The target was a DUF2188 domain-containing protein from Gammaproteobacteria: MMIKVQHQDHQWQVVQPDAAPVPFESGASAFDFANDLARAHHAETGDSSGVRVEVGEAFVDAVHYD

The starting binder was a nanobody of 119 residues: QVQLQESGGGLVQAGGSLRLSCAASGSVSNIRQMGWYRQAPGKLRELVAAITFSGVTRYADSVKGRFTISRDNAKNTVYLQMNSLKAEDTAVYYCNALRVDYHDAAQYWGQGTQVTVSS

The two are predicted to dock like this:
Amino acid sequence: MMIKVQHQDHQWQVVQPDAAPVPFESGASAFDFANDLARAHHAETGDSSGVRVEVGEAFVDAVHYD
Amino acid sequence: QVQLQESGGGLVQAGGSLRLSCAASGSVSNIRQMGWYRQAPGKLRELVAAITFSGVTRYADSVKGRFTISRDNAKNTVYLQMNSLKAEDTAVYYCNALRVDYHDAAQYWGQGTQVTVSS
């Protein structure tokens, strides 16, 4: 599962598959929340999970659990 | 603006050890991840290891069990302990930092430090 941290409409959003985006005012808070989601998913399912962060117009892989 | 200064590279025999350091300075608030990439001649730059501000680590498969990344958040410094070095570990090692603040995110790179493993 790949979780995105992206900046849209003057807000940060944490986006996971099949769920509504979760908004944040701070990018740091969005990143920490996404990191916790990815870690919990991996711990509960054993599946690979990770976080990608929007930097400019591209995404950078940041956190990965496998 | 963030500046990254690598140190600790050099020449070492196969089976030996090195410890790399990378100190971050400048606008270091909200660095959320730091790590190491490497590039050998004629190859693409590849992830070696990364660590988040909260301590979560990631390793390339080729280095798992031999390399350990760690951090000192008070000094904004990350370390890469490299054990059981092999010829294929020969590369320029680059420090990387991911900063995610209130308004934007940015990446920063160091100038690189050479690691050469001889037989």

The site spanned a target helix (G27, A28, F31 and D32), the loop leading into it (E25 and S26), and strands bearing H7, W12, V53 to V55 and V60 to Y65. The nanobody's CDR1 touched both helix and strand, CDR2 lay against the target's H64 and Y65, and CDR3 reached from the strand valines to the start of the helix.

Residues are numbered sequentially along each chain, not by an antibody scheme. Every structure and binding effect here was computed, and none was measured. Each mutant was built on and compared with the baseline, the best design up to that point.

The first mutant was Q33G/Y102G. The binder's Q33, in CDR1, had rested on the target's A62 and hydrogen-bonded to its backbone. Y102, in CDR3, had lain against the target's E25 and S26, with hydrogen bonds to E25 and, through its own backbone, W12. Swapping in both glycines left a far weaker predicted binder, with no reliable placement on the target. Lost side-chain contacts or floppier loops could have been responsible, at either position.

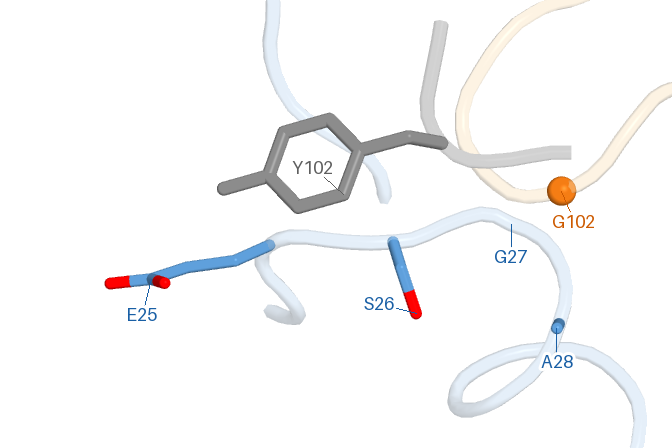
Y102G, with the old side chain in gray, the new residue in orange and the target's E25, S26, G27 and A28 in blue. Throughout, dashed lines are the polar contacts of just the one model drawn; the text goes by what most predictions agree on, which may be fewer bonds.

R32L replaced a CDR1 arginine that lay against the target's A28 and F31 and formed a salt bridge with its D32. Set against the baseline, the predicted affinity came out behind. No clear binding arrangement emerged. Leucine kept some hydrophobic bulk but could not pair with the helix's aspartate, which may explain the loss.

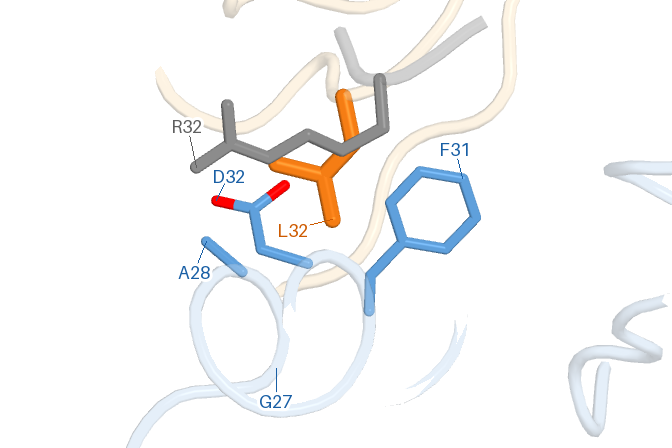
R32L beside the target's G27, A28, F31 and D32.

R58E/D104L reversed the charge of a CDR2 residue resting on the target's H64 and put leucine in place of a CDR3 aspartate that grazed the target's W12. With both installed, the binder proved far inferior in the model and could not be placed with confidence. A glutamate near the target's D61 might have been repelled, though the leucine could also have been the cause.

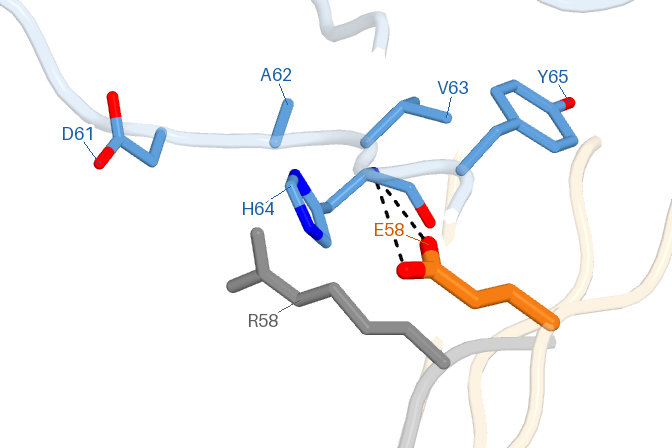
R58E beside the target's strand from D61 to Y65.

V100W enlarged a CDR3 valine that sat against the target's G27, at the start of the helix. According to the prediction, this mutant bound far worse than the baseline. Its position on the target was uncertain, but the indole was probably too large for the space between helix and strands.

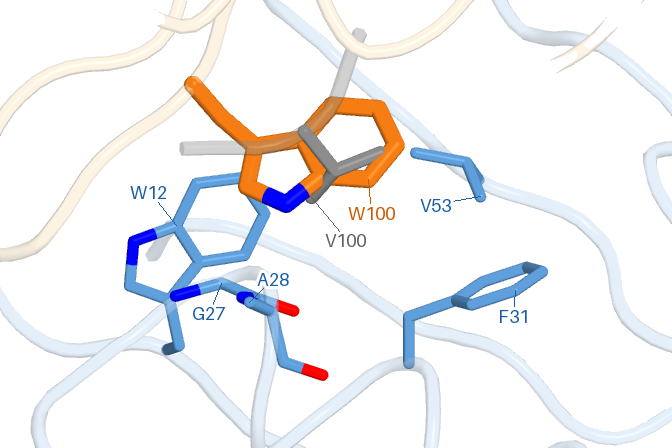
V100W among the target's W12, G27, A28, F31 and V53.

R32K/A105V changed the arginine paired with the target's D32, along with a CDR3 alanine that brushed the target's W12 and V53 to V55. In the modelled complex, the mutant was predicted to bind about as favorably as the baseline, and it was not kept. Lysine preserved the salt bridge and the contacts with the target's A28 and F31. V105 settled against the target's W12 and V55, and V100 reached its F31, but the extra packing brought no clear gain.

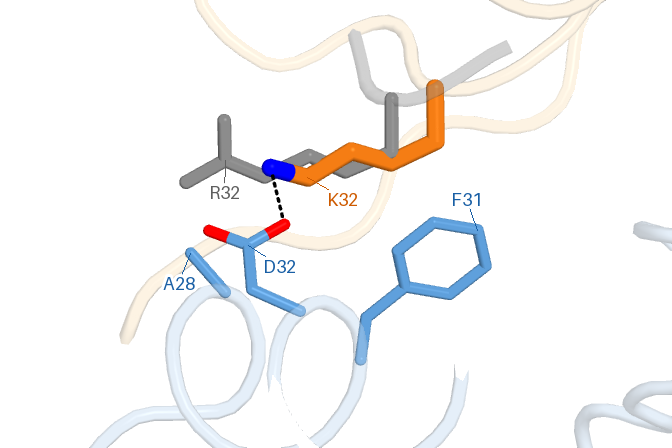
R32K beside the target's A28, F31 and D32.

Q107M altered a CDR3 glutamine that leaned on the target's V60. Basically, it pushed predicted binding downward, leaving no dependable picture of the complex. Methionine might have seemed a natural partner for valine, and the known contacts did not explain the loss.

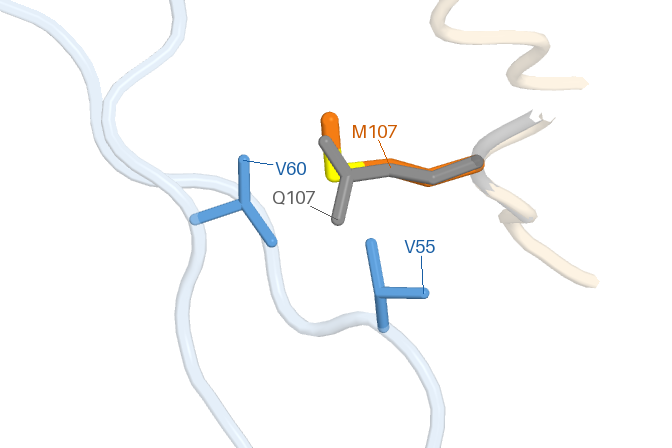
Q107M beside the target's V55 and V60.

T52V traded a hydroxyl for a methyl group on a CDR2 residue that only skimmed the target's N35 and V63. The swap left an about equally good predicted binder, so the baseline stayed. The valine did nestle against V63, but that small hydrophobic contact apparently added little.

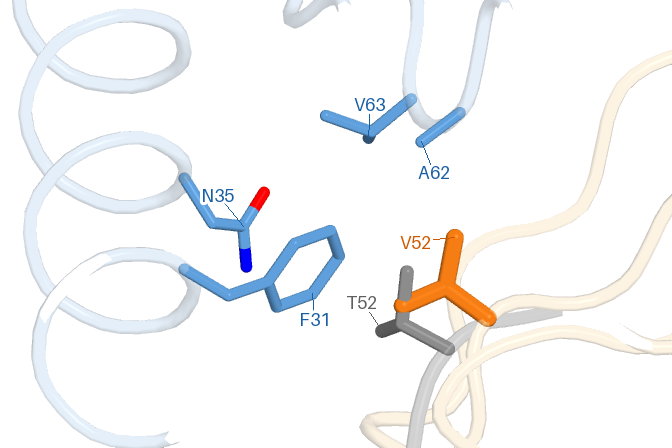
T52V near the target's F31, N35, A62 and V63.

Q33W/A105I added bulk at the glutamine bonded to the backbone of the target's A62 and at the alanine near its W12 and V55. The computed affinity came out far behind the baseline's, and the model found no convincing fit. Crowding against the strands was a plausible cause, though it could not be assigned to either change alone.

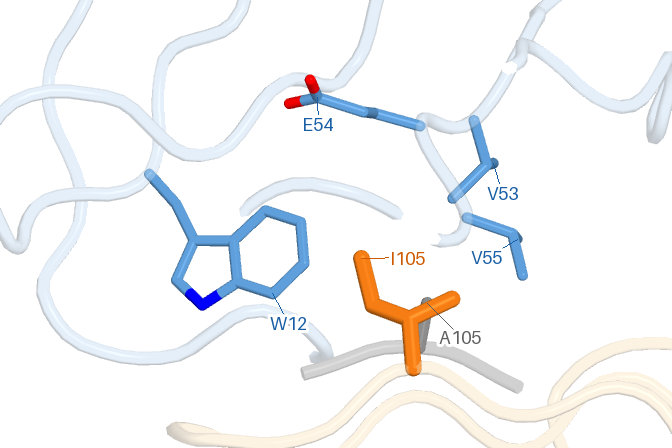
A105I, with the mutant laid onto the earlier design's pose, near the target's W12, V53, E54 and V55.

D101I replaced a CDR3 aspartate whose backbone hydrogen-bonded to that of the target's G27. With isoleucine installed, the binder was predicted to be far inferior, and its placement became unreliable. Although the original bond used only main-chain atoms, a branched, hydrophobic side chain may have disfavored the loop shape that presented them.

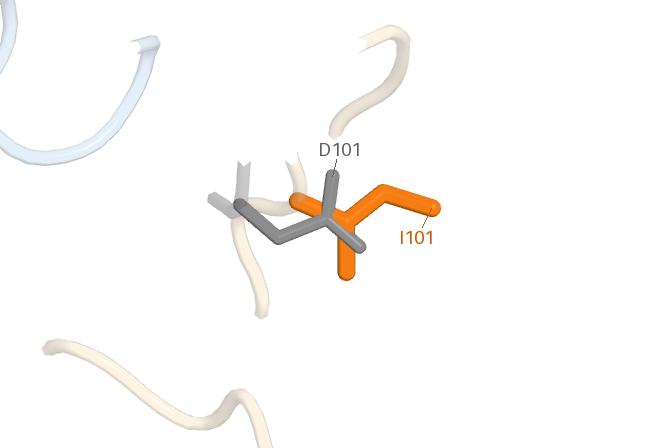
D101I, with no target residue close enough to be drawn.

T57L/D101N turned that same aspartate into its neutral amide and replaced a CDR2 threonine at the fringe of the target's H64. The prediction had this mutant binding worse than the baseline, without a well-defined complex. Asparagine could in principle have kept the backbone bond, so the contacts offered no clear explanation, and either change might have been responsible.

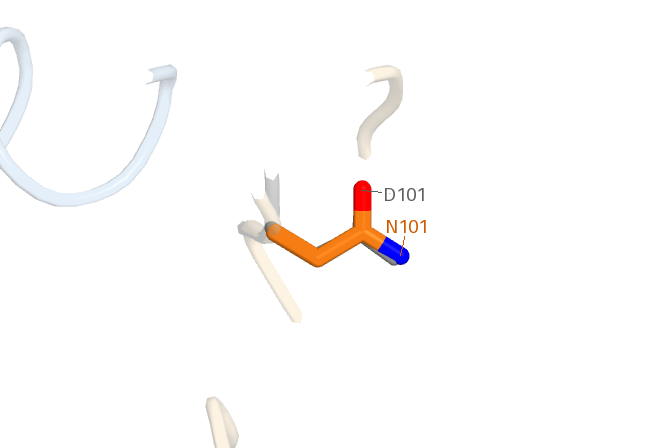
D101N, with no target residue near enough to appear.

Y102D put a short acid in place of the tyrosine that lay along the target's E25 and S26 and bonded to its E25 and W12. In complex with the target, the mutant was predicted to bind far more favorably, and it became the new baseline. D102 gave up the ring's contacts but kept the backbone hydrogen bond to W12, and the binder's D101 gained one to the same tryptophan. The smaller residue may have let CDR3 seat better, and a negative charge generally suits the amino end of a helix, such as the one nearby.

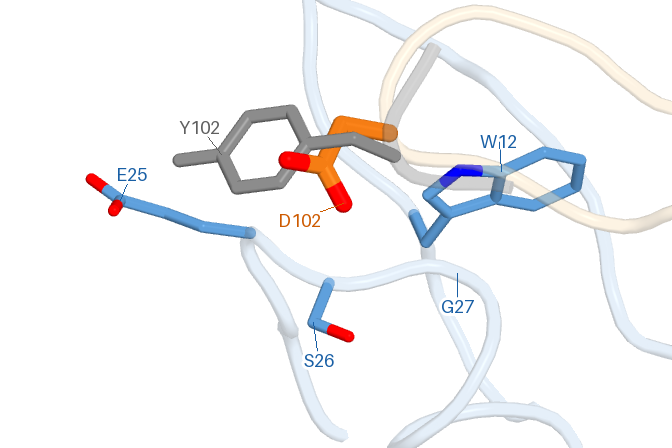
Y102D beside the target's W12, E25, S26 and G27.

With Y102D carried forward, A105L enlarged the alanine that lightly touched the target's W12 and V53 to G56. Basically, this drove predicted binding sharply downward, and no trustworthy arrangement remained. Valine had been tolerated in an earlier pair of changes, so there was probably a little room here, but too little for leucine.

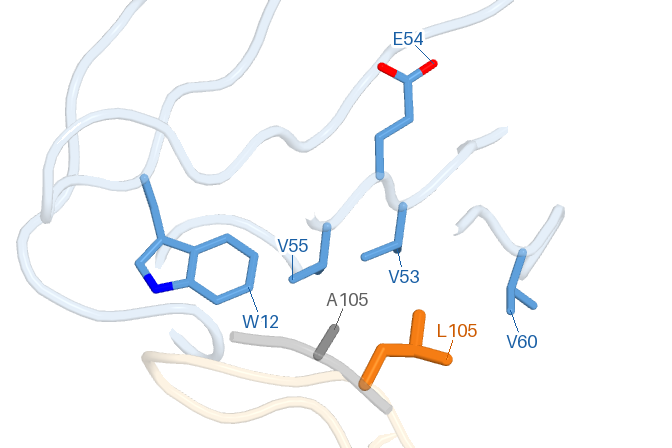
A105L near the target's W12, V53, E54, V55 and V60.

V100D introduced a charge at the valine now lodged against the target's W12 and G27. Swapping it in left a far weaker predicted binder with no settled position. Burying a carboxylate there would likely have been costly. Together with V100W, this suggested a spot suited to something both compact and nonpolar.

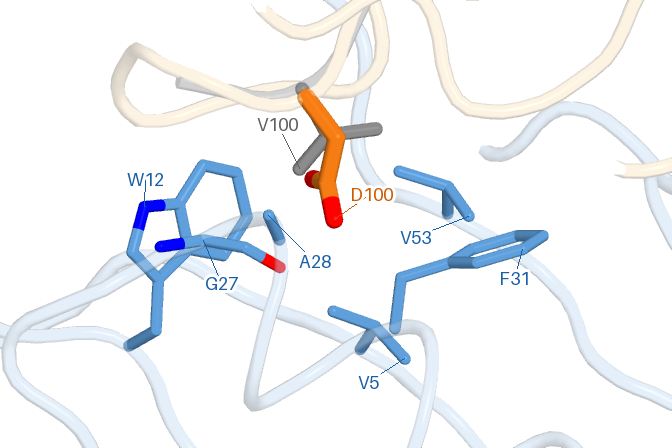
V100D, with the mutant laid onto the earlier design's pose, among the target's V5, W12, G27, A28, F31 and V53.

N30L/Q33L placed two leucines in CDR1, where N30 had grazed the target's A28 and Q33 had bonded to the backbone of its A62. The modelled affinity fell behind the baseline's. L30 still only grazed A28, while L33 stayed against A62 without the hydrogen bond. That missing bond was the likeliest cause, although Q33L was not tried alone.

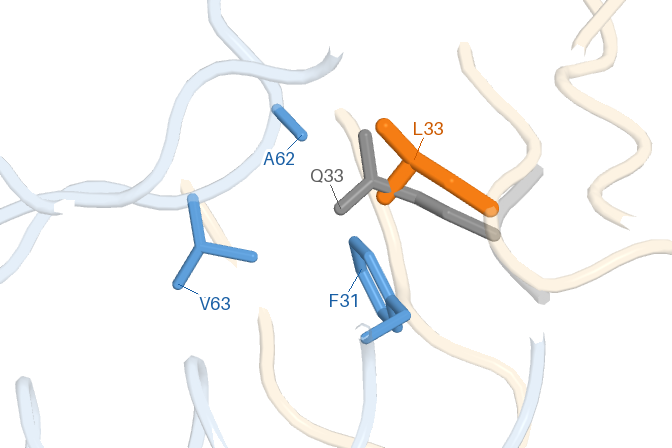
Q33L beside the target's F31, A62 and V63.

L98N/A105S made two CDR3 residues polar: the leucine resting on the target's V53 and the alanine near its W12 and V55. With these installed, the binder was predicted to be far inferior, and the binding geometry was unresolved. Both side chains had faced a largely hydrophobic surface that probably offered polar groups little in exchange for their water, though the two effects were not separated.

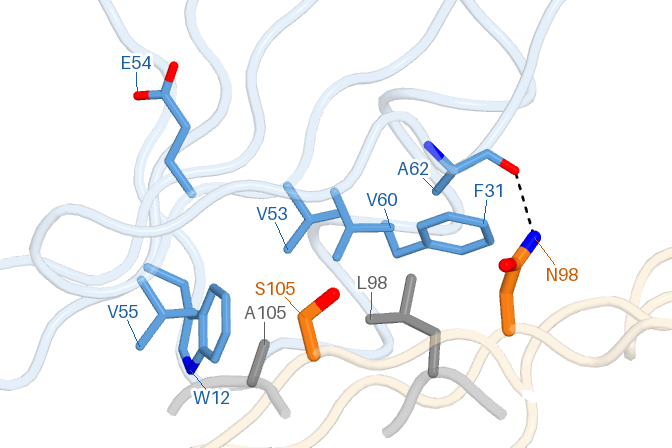
L98N and A105S near the target's W12, F31, V53, V55, V60 and A62.

R58S/H103N shortened the arginine on the target's H64 and replaced a CDR3 histidine that by now only brushed the target's H7 and W12. According to the prediction, the mutant bound about as well as the baseline, and it was not carried forward. S58 touched the target's V63 and H64, while N103 remained peripheral. The binder's Q33 and T52 also engaged V63, and its K64 formed a salt bridge with the target's D66. These gains may simply have offset whatever the old side chains supplied.

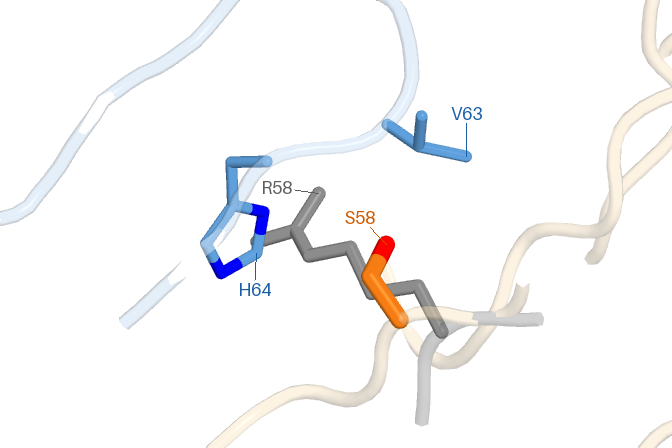
R58S beside the target's V63 and H64.

R32K/D101S revisited the arginine on the target's A28, F31 and D32, together with the aspartate whose backbone now bonded to the target's W12. In the computed complex, this mutant was predicted to bind more favorably, and it became the baseline. K32 kept the arginine's contacts, salt bridge included, while S101 made backbone-to-backbone hydrogen bonds with the target's G27 and A28. Elsewhere, Q33 bonded to the backbone of the target's D61, L98 reached its A62, and V100 shifted from its W12 to its F31. A small serine may have fitted the loop more snugly to the helix, but its share of the gain was not isolated.

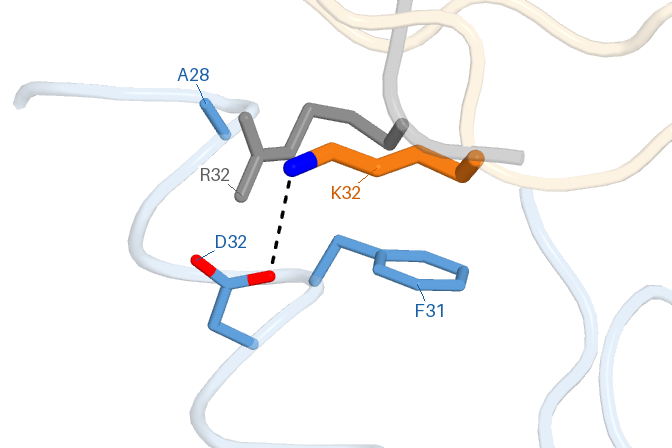
R32K against the target's A28, F31 and D32.

Q33R/T52S changed the glutamine bonded to the target's backbone at D61 and A62, and trimmed the threonine that skimmed its A62 and V63. Basically, the pair pushed predicted binding upward, and both changes were kept. R33 still lay on A62 and bonded to the backbone of D61, though no longer to that of A62, while S52 only brushed V63. The binder's V56 gained contact with V63, and K32 lost touch with the target's A28. Arginine may have suited the acidic neighborhood of D61, or serine may have let CDR2 draw closer.

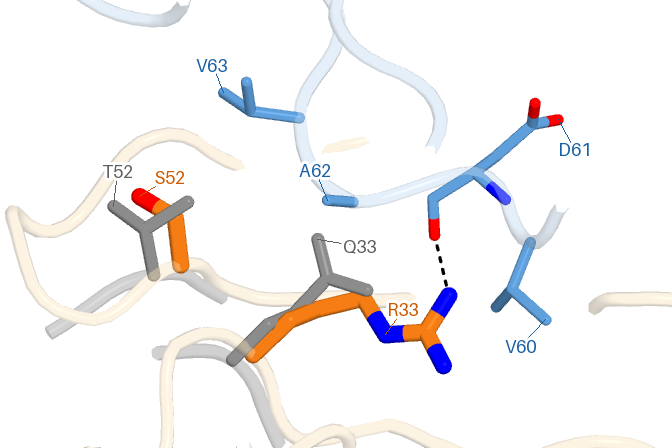
Q33R and T52S along the target's V60, D61, A62 and V63.

V56I/H103D enlarged the CDR2 valine on the target's V63 and Y65 and put an acid in place of the histidine near its H7 and W12. Swapping these in left an about equally good predicted binder, so the baseline stood. I56 kept the valine's partners and D103 stayed at the margin, suggesting some latitude at both positions.

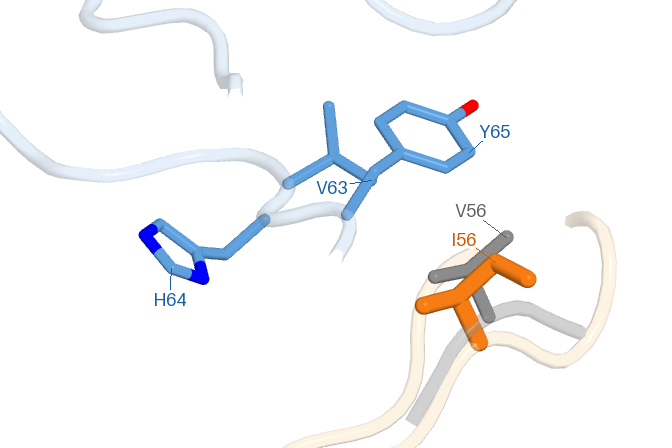
V56I beside the target's V63, H64 and Y65.

The best design overall was R32K/Q33R/T52S/D101S/Y102D, which had a confidently modelled interface and was predicted to bind far better than the starting nanobody: QVQLQESGGGLVQAGGSLRLSCAASGSVSNIKRMGWYRQAPGKLRELVAAISFSGVTRYADSVKGRFTISRDNAKNTVYLQMNSLKAEDTAVYYCNALRVSDHDAAQYWGQGTQVTVSS

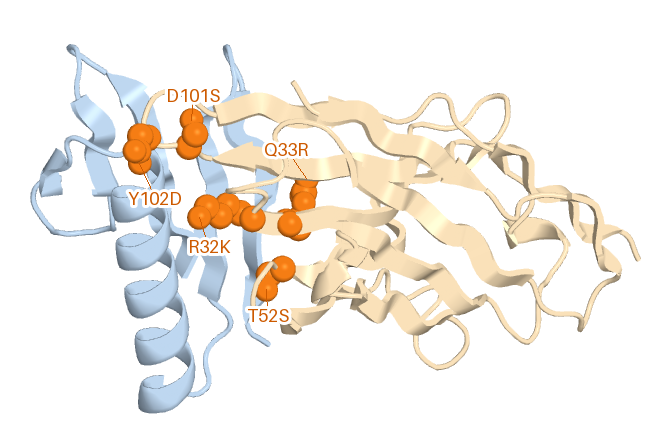
The whole final complex, with the target in pale blue, the binder in pale orange and the side chains that differ from the start as orange spheres.

Against this target, the predictions favored a CDR3 that met the start of the helix with its backbone. In the final model, the binder's S101 and D102 both bonded to the backbone of the target's G27, with S101 also reaching its A28 and D102 its S26 and W12. Aspartate at 102 was the only change predicted to help when tried on its own. Around that turn, nonpolar side chains covered the hydrophobic surface: L98 on the target's V53, V60 and A62, a compact V100 on its G27, F31 and V53, and a small A105 on its W12. Glutamine was preferred to methionine at binder position 107.

In CDR1, the predictions favored a long, positive side chain at 32 lying on the target's F31, although the salt bridge to its D32 was not among the final contacts. At 33 they favored a hydrogen-bond donor able to reach the target's strand backbone. In CDR2, valine or isoleucine at 56 covered the target's V63 and Y65. R58 ended up resting on the target's H64 and paired with its D61, though serine had been tolerated there alongside H103N.

The predictions argued against great bulk or an acid at binder position 100, isoleucine at 101, and leucine at 32 or 105. Less certainly, because the changes came in pairs, they also argued against a polar residue at 98, an acid at 58 and the loss of the backbone bond at 33. Added hydrophobic bulk never clearly improved predicted binding, and the favored design combined modest nonpolar side chains on the strands with short polar residues at the tip of the helix.